# Substitutions in a minibinder against a pentapeptide repeat protein

The target is a pentapeptide repeat-containing protein from a Euryarchaeota archaeon.

Target sequence: MDADLKYADIRFTDLTGADLRYADLTYAYLNYADLTNADFQDADLANAVLNYADLTNADFQDADLEDATLVEADLKFAKFSGATVTDANFDDTYWHETMWTDGVRYDTNQA

Starting binder sequence: DSNGSGLSPAEVEETRLKIKATVKMFKKADTPDHKMRIVKRIAKHLKKLSEEQIQKIIEEFDFPEELLELVLAQ

In silico complex, binder last:
């Protein structure tokens, strides 16, 4: 799905299981969104704000998260293998079985 | 008693939405450490609100008794 959501304000939205593959979410506001099980494979999330989002089991494989902010997001079971995380802010995120950019699962913040 | 440090109606509604989302996360949390991180966030948001607003939110979002006890301890 190639949704164009650049600058979109989708805070507080229930997007559980959303198919956002290849989406342009650059500069989008996803704060506090429920993104449990969302599929972000190959999505562009550069400069997006995902603070406080529920990203449980979300799939960011090969996504671009450059300069994105995920402060206090829930990353339980999320996958970041192959993702670009340059200058992204992962402060205070919750990690449990979180697959980091190296393809390895961790219970502690690797960012 | 200070009423949410003078929050506008829009700011009160935004705070209510933040609390709603965060309570939903508490109900899914499964470890004490994860739960305590969520509790601290909820408490921070509640401090911005009046006692009347807090009571309405507790009822509206059906705070689990465990959550209520932990928030009050903050």
């Amino acid at each position: 799905m190639d949704a164009d959501l650049k600058y979109a304000d989708i805070r507080f939205t229930d997007l559980t299981g959303a198919d956002l593959r290849y989406a342009d979410l650059t500069y989008a506001y996803l704060n506090y969104a429920d993104l449990t099980n969302a599929d972000f494979q190959d999505a562009d999330l550069a400069n997006a704000v995902l603070n406080y989002a529920d990203l449980t089991n979300a799939d960011f494989q090969d996504a671009d998260l450059e300069d994105a902010t995920l402060v206090e997001a829930d990353l339980k079971f999320a996958k970041f293998s192959g993702a670009t995380v340059t200058d992204a802010n992962f402060d205070d995120t919750y990690w449990h079985e979180t697959m980091w950019t190296d393809g390895v699962r961790y219970d502690t913040n690797q960012a | 008693d200070s009423n949410g440090s003078g929050l506008s109606p829009a700011e009160v509604e935004e705070t209510r939405l933040k609390i709603k989302a965060t309570v939903k996360m508490f109900k899914k949390a499964d470890t004490p450490d994860h739960k305590m991180r969520i509790v601290k966030r909820i408490a921070k948001h509640l401090k911005k609100l009046s006692e009347e607003q807090i009571q309405k939110i507790i009822e509206e979002f059906d705070f689990p008794e465990e959550l209520l006890e932990l928030v009050l301890a903050q």

All structures and binding effects described here are computed predictions, and none has been measured in an experiment.

## Trial 1: I38F

The I38F variant's affinity for the target is estimated to be higher than that of the starting design. In helix 2 of the binder, I38 makes no lasting contact with the target, whereas phenylalanine just reaches the target's D74. The larger side chain may fill space at the interface, although so light a contact hardly explains the gain. I38F is carried forward.

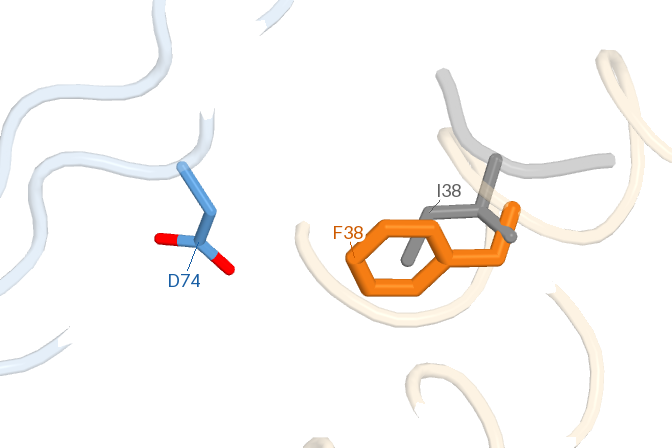
I38F beside target D74, with the old side chain in gray, the new one in orange and the target residue in blue. Only one of the repeated predictions is pictured each time, with dashes for its possible hydrogen bonds; the text goes by what most predictions agree on, which may be fewer bonds.

## Trial 2: K24R/M25L

For the K24R/M25L variant, the interface is predicted to bind far worse than in the best design so far. In binder helix 1, K24 forms salt bridges with target D14 and D34, and M25 rests against target D54. After the change, the binder cannot be placed reliably on the target. Charge and hydrophobic character are conserved, which suggests a problem of shape, but either substitution could be responsible. Both are discarded.

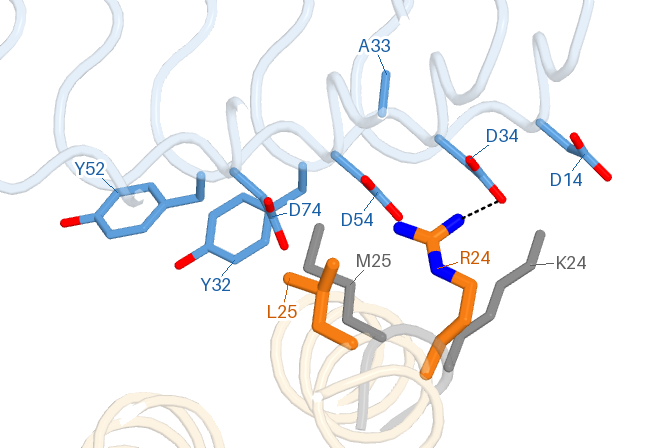
K24R/M25L among target residues including D14, D34 and D54.

## Trial 3: H45D

When H45D is introduced into the best design so far, predicted binding improves. H45, in binder helix 2, hydrogen-bonds to target Y32, while the aspartate finds no regular partner. That hydrogen bond appears dispensable, and the contacts do not explain the improvement. H45D is kept alongside I38F.

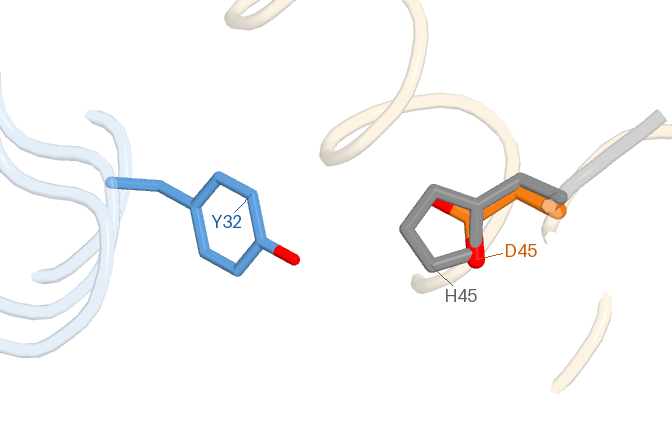
H45D shown with target Y32.

## Trial 4: D30A

The D30A variant is expected to be a much worse binder than the best design so far. D30 sits in a binder loop and forms a salt bridge with target K76. Alanine only grazes that lysine and offers no charge to complement it, so the lost ion pair is the likely cause. D30 stays.

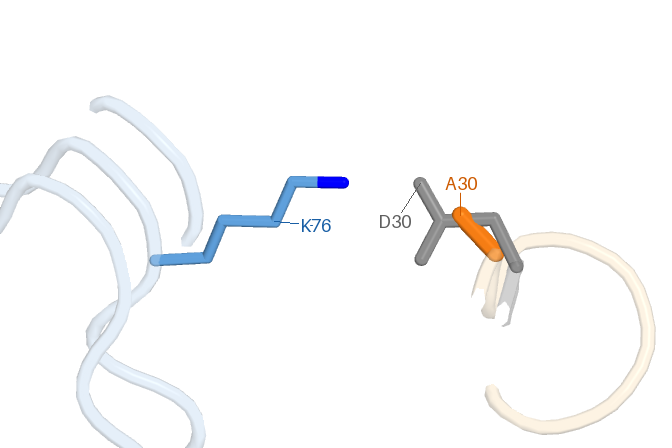
D30A shown with target K76.

## Trial 5: K28Y

With K28Y, the modelled complex seems more loosely bound than that of the best design so far. From binder helix 1, K28 forms salt bridges with target D34 and D54 and a hydrogen bond with target T36. Tyrosine maintains none of these. An ammonium group on a flexible chain can serve neighbouring carboxylates at once, which a rigid, neutral ring presumably cannot. The substitution is dropped.

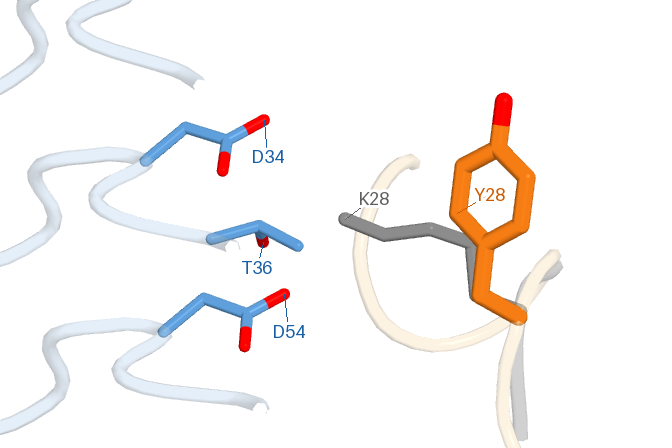
K28Y with target D34, T36 and D54.

## Trial 6: K18T/A21G

Variant K18T/A21G shows a large loss in computed affinity relative to the best design so far. In binder helix 1, K18 lies against target F12 and Y32, and A21 also meets Y32. The variant has no dependable binding arrangement. Both substitutions shorten side chains facing these rings, and both introduce residues less favorable to a helix, but their effects cannot be separated. Neither is kept.

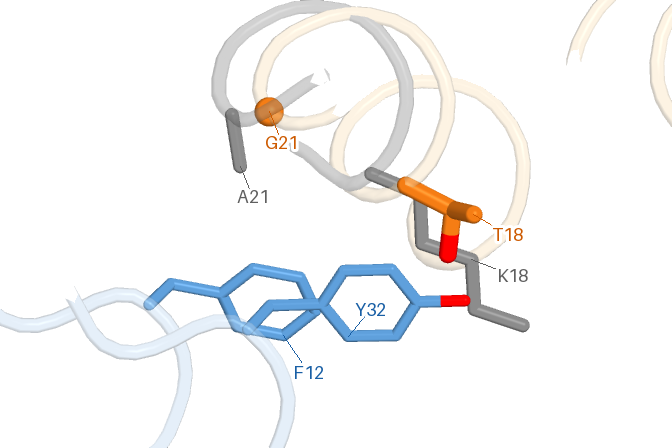
K18T/A21G with target F12 and Y32.

## Trial 7: K24H/F38M

The K24H/F38M variant's affinity is estimated to be far lower than that of the best design so far. Histidine in binder helix 1 loses the salt bridges to target D14 and D34, and methionine in helix 2 loses the faint contact with target D74. A new hydrogen bond from binder T31 to target Y94 does not compensate. Histidine, shorter than lysine and mostly neutral, is a plausible cause, although the trial does not isolate it. Both substitutions are set aside.

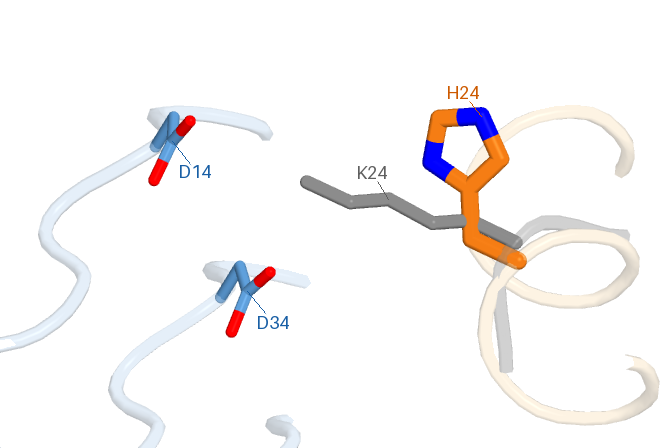
K24H with target D14 and D34.

## Trial 8: K18N

For the K18N variant, the modelled interface binds far worse than in the best design so far. Lysine's long hydrocarbon stem suits its place in binder helix 1 against target F12 and Y32, and with asparagine no trustworthy complex emerges. A polar amide close to the backbone may sit poorly against those aromatic rings. K18N is rejected.

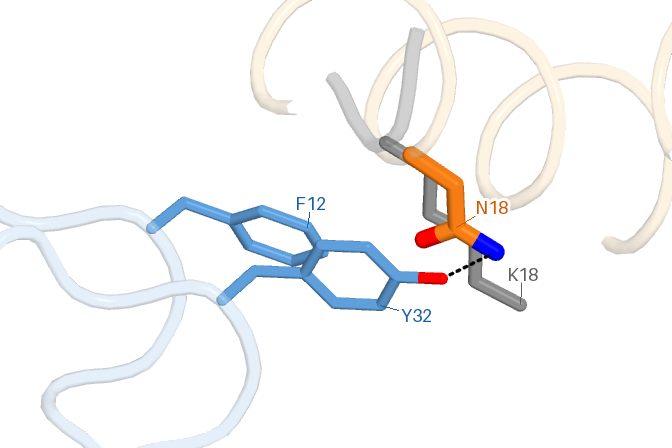
K18N with target F12 and Y32.

## Trial 9: K18V

When K18V is introduced into the best design so far, predicted binding declines. Valine preserves helix 1's contact with target F12 and Y32, but binder R41 loses its hydrogen bond to the backbone of target E72. A nonpolar group seems better tolerated here than asparagine, though its branched shape may shift how the binder sits. K18V is not adopted.

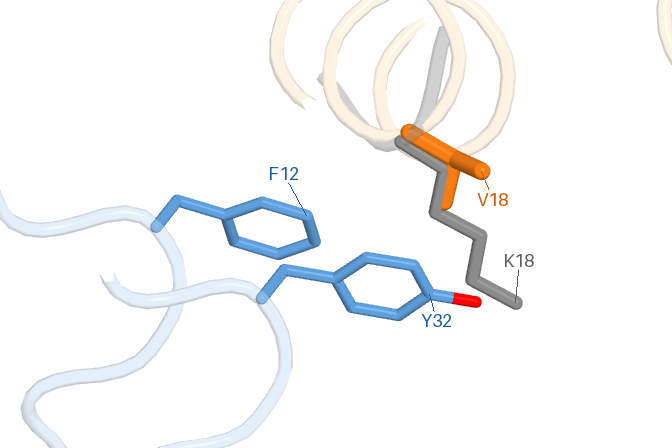
K18V with target F12 and Y32.

## Trial 10: R41M

The R41M variant is predicted to be a far worse binder than the best design so far. R41, in binder helix 2, leans on target Y52 and engages target E72 through both a salt bridge and a backbone hydrogen bond. With methionine, the binder's position becomes uncertain. Methionine offers a long nonpolar chain but no charge or hydrogen-bond donor, suggesting that the guanidinium group matters. R41 is retained.

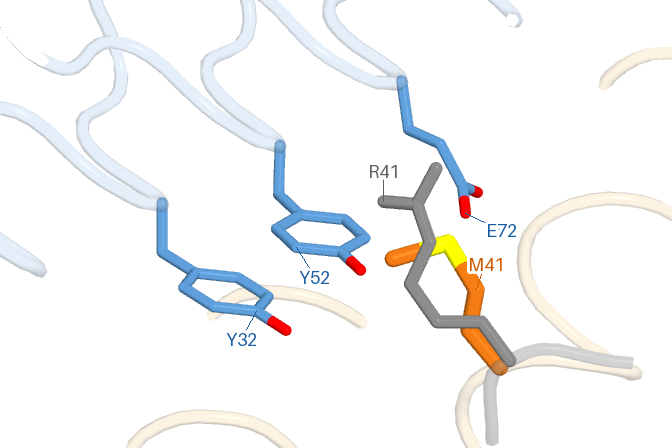
R41M with target Y32, Y52 and E72.

## Trial 11: R41Q

With R41Q, the computed complex seems much more loosely bound than that of the best design so far. Arginine's hold on target Y52 and E72 again gives way to an unreliable placement. Glutamine can donate hydrogen bonds but is shorter and uncharged, so polarity alone appears insufficient at this helix 2 position. R41Q is discarded.

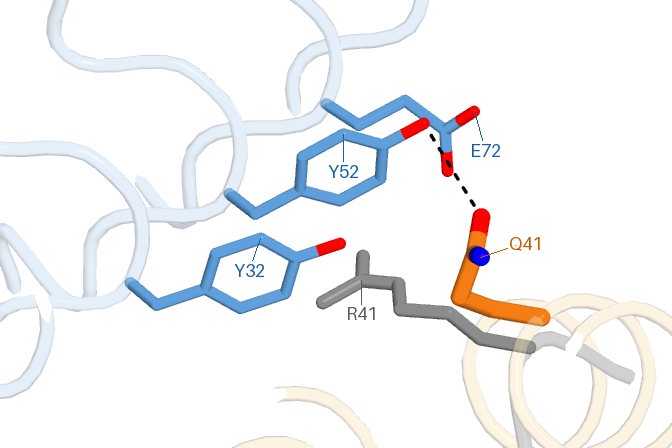
R41Q with target Y32, Y52 and E72.

## Trial 12: L17M/H34F

Variant L17M/H34F shows a large loss in predicted affinity against the best design so far. In binder helix 1, methionine touches target F12 as leucine does. In helix 2, phenylalanine keeps histidine's contact with target Y94 and adds target K76 and H96, but gives up the hydrogen bond to target D74. Target Y94 also gains a contact with binder F38 and a hydrogen bond with binder R41.

A wider spread of contacts thus need not mean better predicted binding. The lost bond to D74 may outweigh the additions, although L17M could also contribute. Neither substitution is kept.

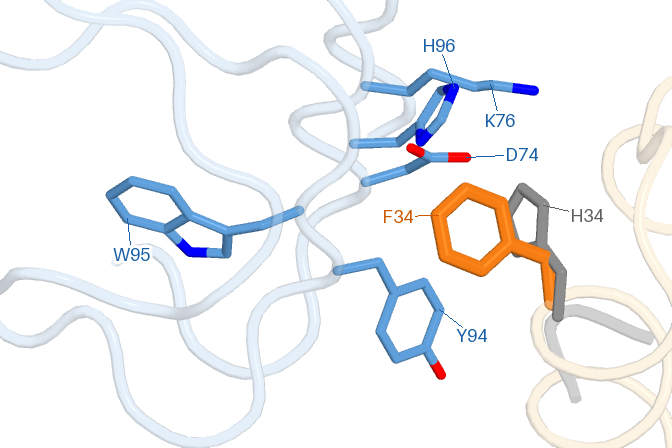
H34F among target residues including D74, K76, Y94 and H96.

## Trial 13: K24R/R41Y

The K24R/R41Y variant's affinity is estimated to be far below that of the best design so far. Both binder helices are affected: K24 pairs with target D14 and D34, and R41 engages target Y52 and E72. The variant has no well-defined bound position. Tyrosine cannot replace arginine's charge, in keeping with the other results at position 41, but K24R also belongs to an earlier unfavorable pair and may share responsibility. Both are dropped.

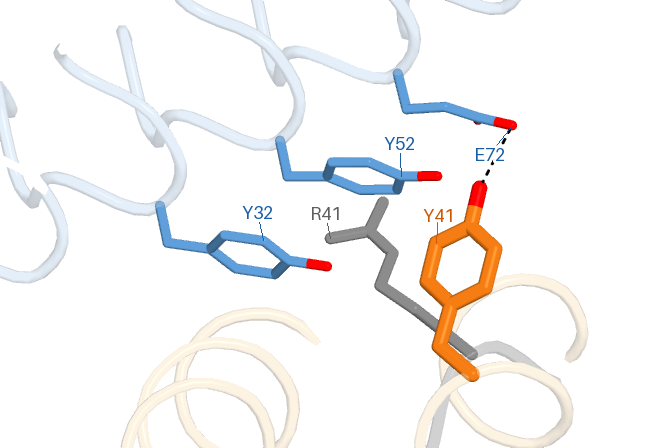
R41Y with target Y32, Y52 and E72.

## Trial 14: R37E

For the R37E variant, the interface is expected to bind much worse than in the best design so far. R37, in binder helix 2, hydrogen-bonds to the backbone of target D92 and lies along target Y94. Glutamate loses the bond and only brushes the ring. Its carboxylate cannot donate to a backbone carbonyl and may be repelled by this acidic region. R37 stays.

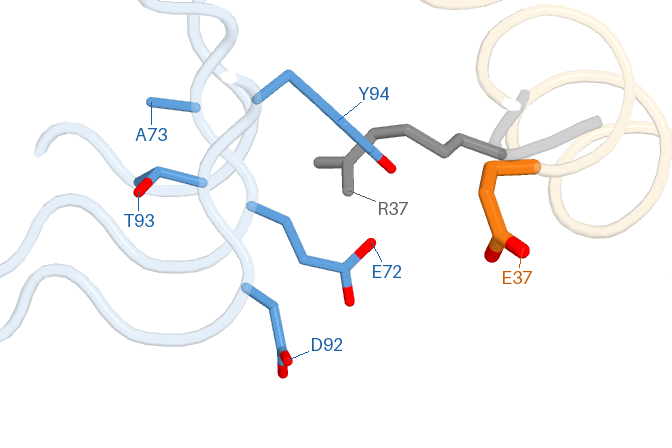
R37E among target residues including E72, D92 and Y94.

## Trial 15: K18G/F38Y

When K18G/F38Y is introduced into the best design so far, computed binding improves. Glycine in binder helix 1 retains only a trace of lysine's contact with target F12 and Y32. In helix 2, tyrosine turns a glancing contact with target D74 into a hydrogen bond.

A hydroxyl is a natural partner for a carboxylate and offers a plausible explanation, but neither substitution is tested alone. Given the earlier losses at position 18, it may be that having no side chain there costs less than having an ill-fitting one, or that tyrosine masks a penalty. Both substitutions are carried forward.

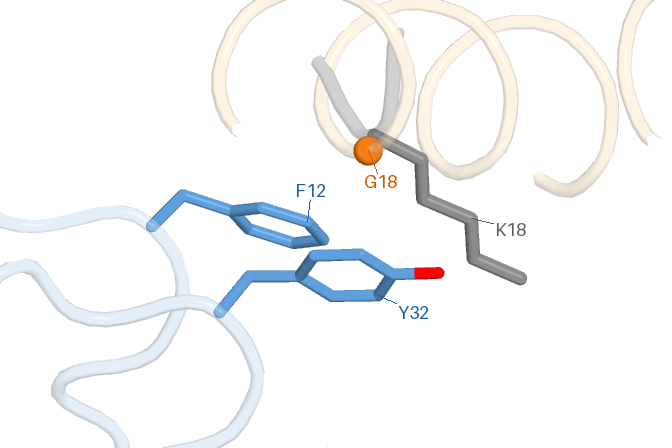
K18G with target F12 and Y32.

## Trial 16: M25L/Y38F

The M25L/Y38F variant is modelled as a far worse binder than the best design so far. M25, in binder helix 1, now spans target D54 and D74, whereas leucine reaches only D54. Removing the hydroxyl from binder Y38 ends its hydrogen bond to D74, and binder K24 also loses its salt bridge with target D14. Each substitution reduces contact with D74, so both may contribute. M25 and Y38 remain.

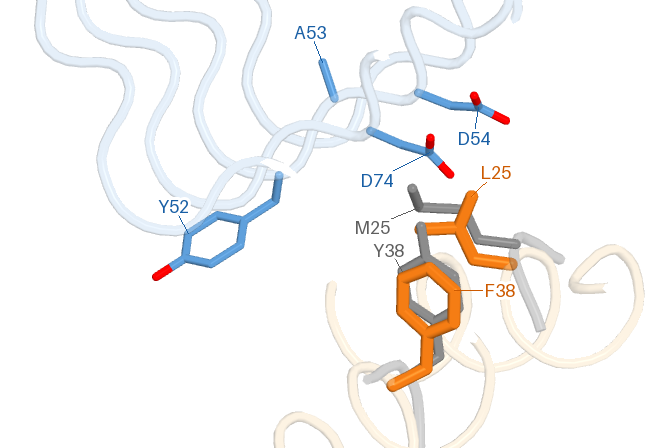
M25L/Y38F with target Y52, A53, D54 and D74.

## Trial 17: E14G

With E14G, the predicted complex seems more loosely bound than that of the best design so far. E14, in binder helix 1, forms a salt bridge with target R11, while glycine merely skims target F12. The missing ion pair probably explains the decline, perhaps together with a more flexible helix. E14G is not kept.

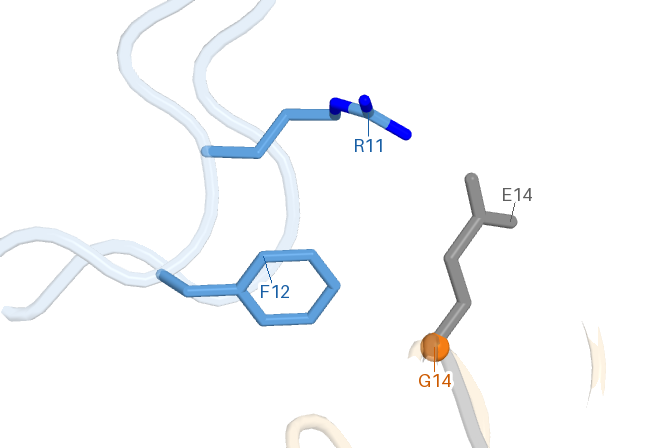
E14G with target R11 and F12.

## Trial 18: R37D

Variant R37D shows a large loss in expected affinity relative to the best design so far. Aspartate in binder helix 2 gives up the bond to the backbone of target D92 and scarcely reaches target Y94. Elsewhere, binder K28 loses its hydrogen bond to target T36, and binder D30 its salt bridge with target K76. As with glutamate, a shorter, negative side chain appears unsuited to this site. R37D is rejected.

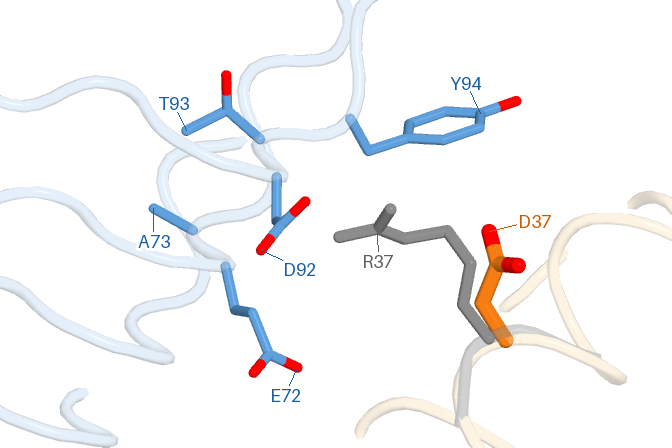
R37D among target residues including E72, D92 and Y94.

## Trial 19: D30S

The D30S variant's affinity is estimated to be lower than that of the best design so far. In the binder loop, serine replaces the salt bridge to target K76 with a marginal contact. The decline is milder than with alanine, possibly because serine is polar, although the two trials start from different designs. Both results suggest that the negative charge matters, and D30 is retained.

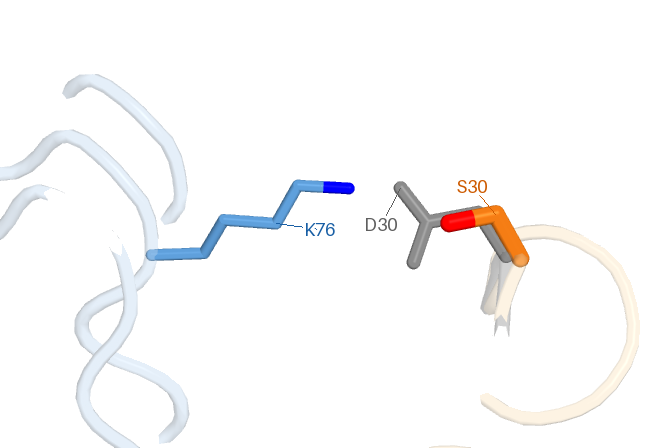
D30S shown with target K76.

## The final design

The best design overall comes from trial 15 and is predicted to bind far better than the starting design. It carries K18G/I38Y/H45D, with position 38 reached by way of phenylalanine, and its interface with the target's loops is modelled with confidence.

Final binder sequence: DSNGSGLSPAEVEETRLGIKATVKMFKKADTPDHKMRYVKRIAKDLKKLSEEQIQKIIEEFDFPEELLELVLAQ

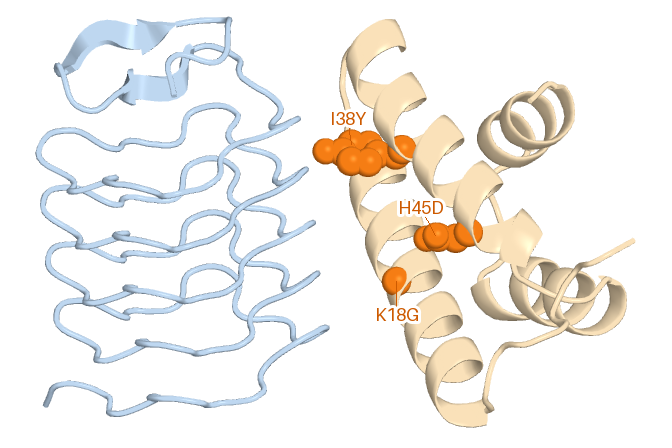
The whole final complex, with the target in pale blue, the binder in pale orange and the side chains that differ from the start as orange spheres.

## What this target wants from a binder

The predictions favor charges that complement a largely acidic surface. In binder helix 1, this means lysines at 24 and 28 facing target D14, D34 and D54. In helix 2, it means arginines at 37 and 41, which bond to the target backbone at D92 and E72 while resting on target Y94 and Y52. The target's basic R11 and K76 are best met by the binder's acidic E14 and D30.

Around target D74, the favored arrangement combines hydrogen bonds from binder H34 and Y38 with the flexible reach of M25. The binder's nonpolar L17 and A21 cover target F12 and Y32. These preferences are less certain, because they rest on paired substitutions.

The predictions disfavor removing or reversing the paired charges, placing asparagine or valine at binder position 18, and, more tentatively, trading a hydrogen bond to target D74 for added aromatic contact. They accept glycine at 18 when tyrosine occupies 38, and they prefer aspartate to histidine at 45 even though a hydrogen bond is lost.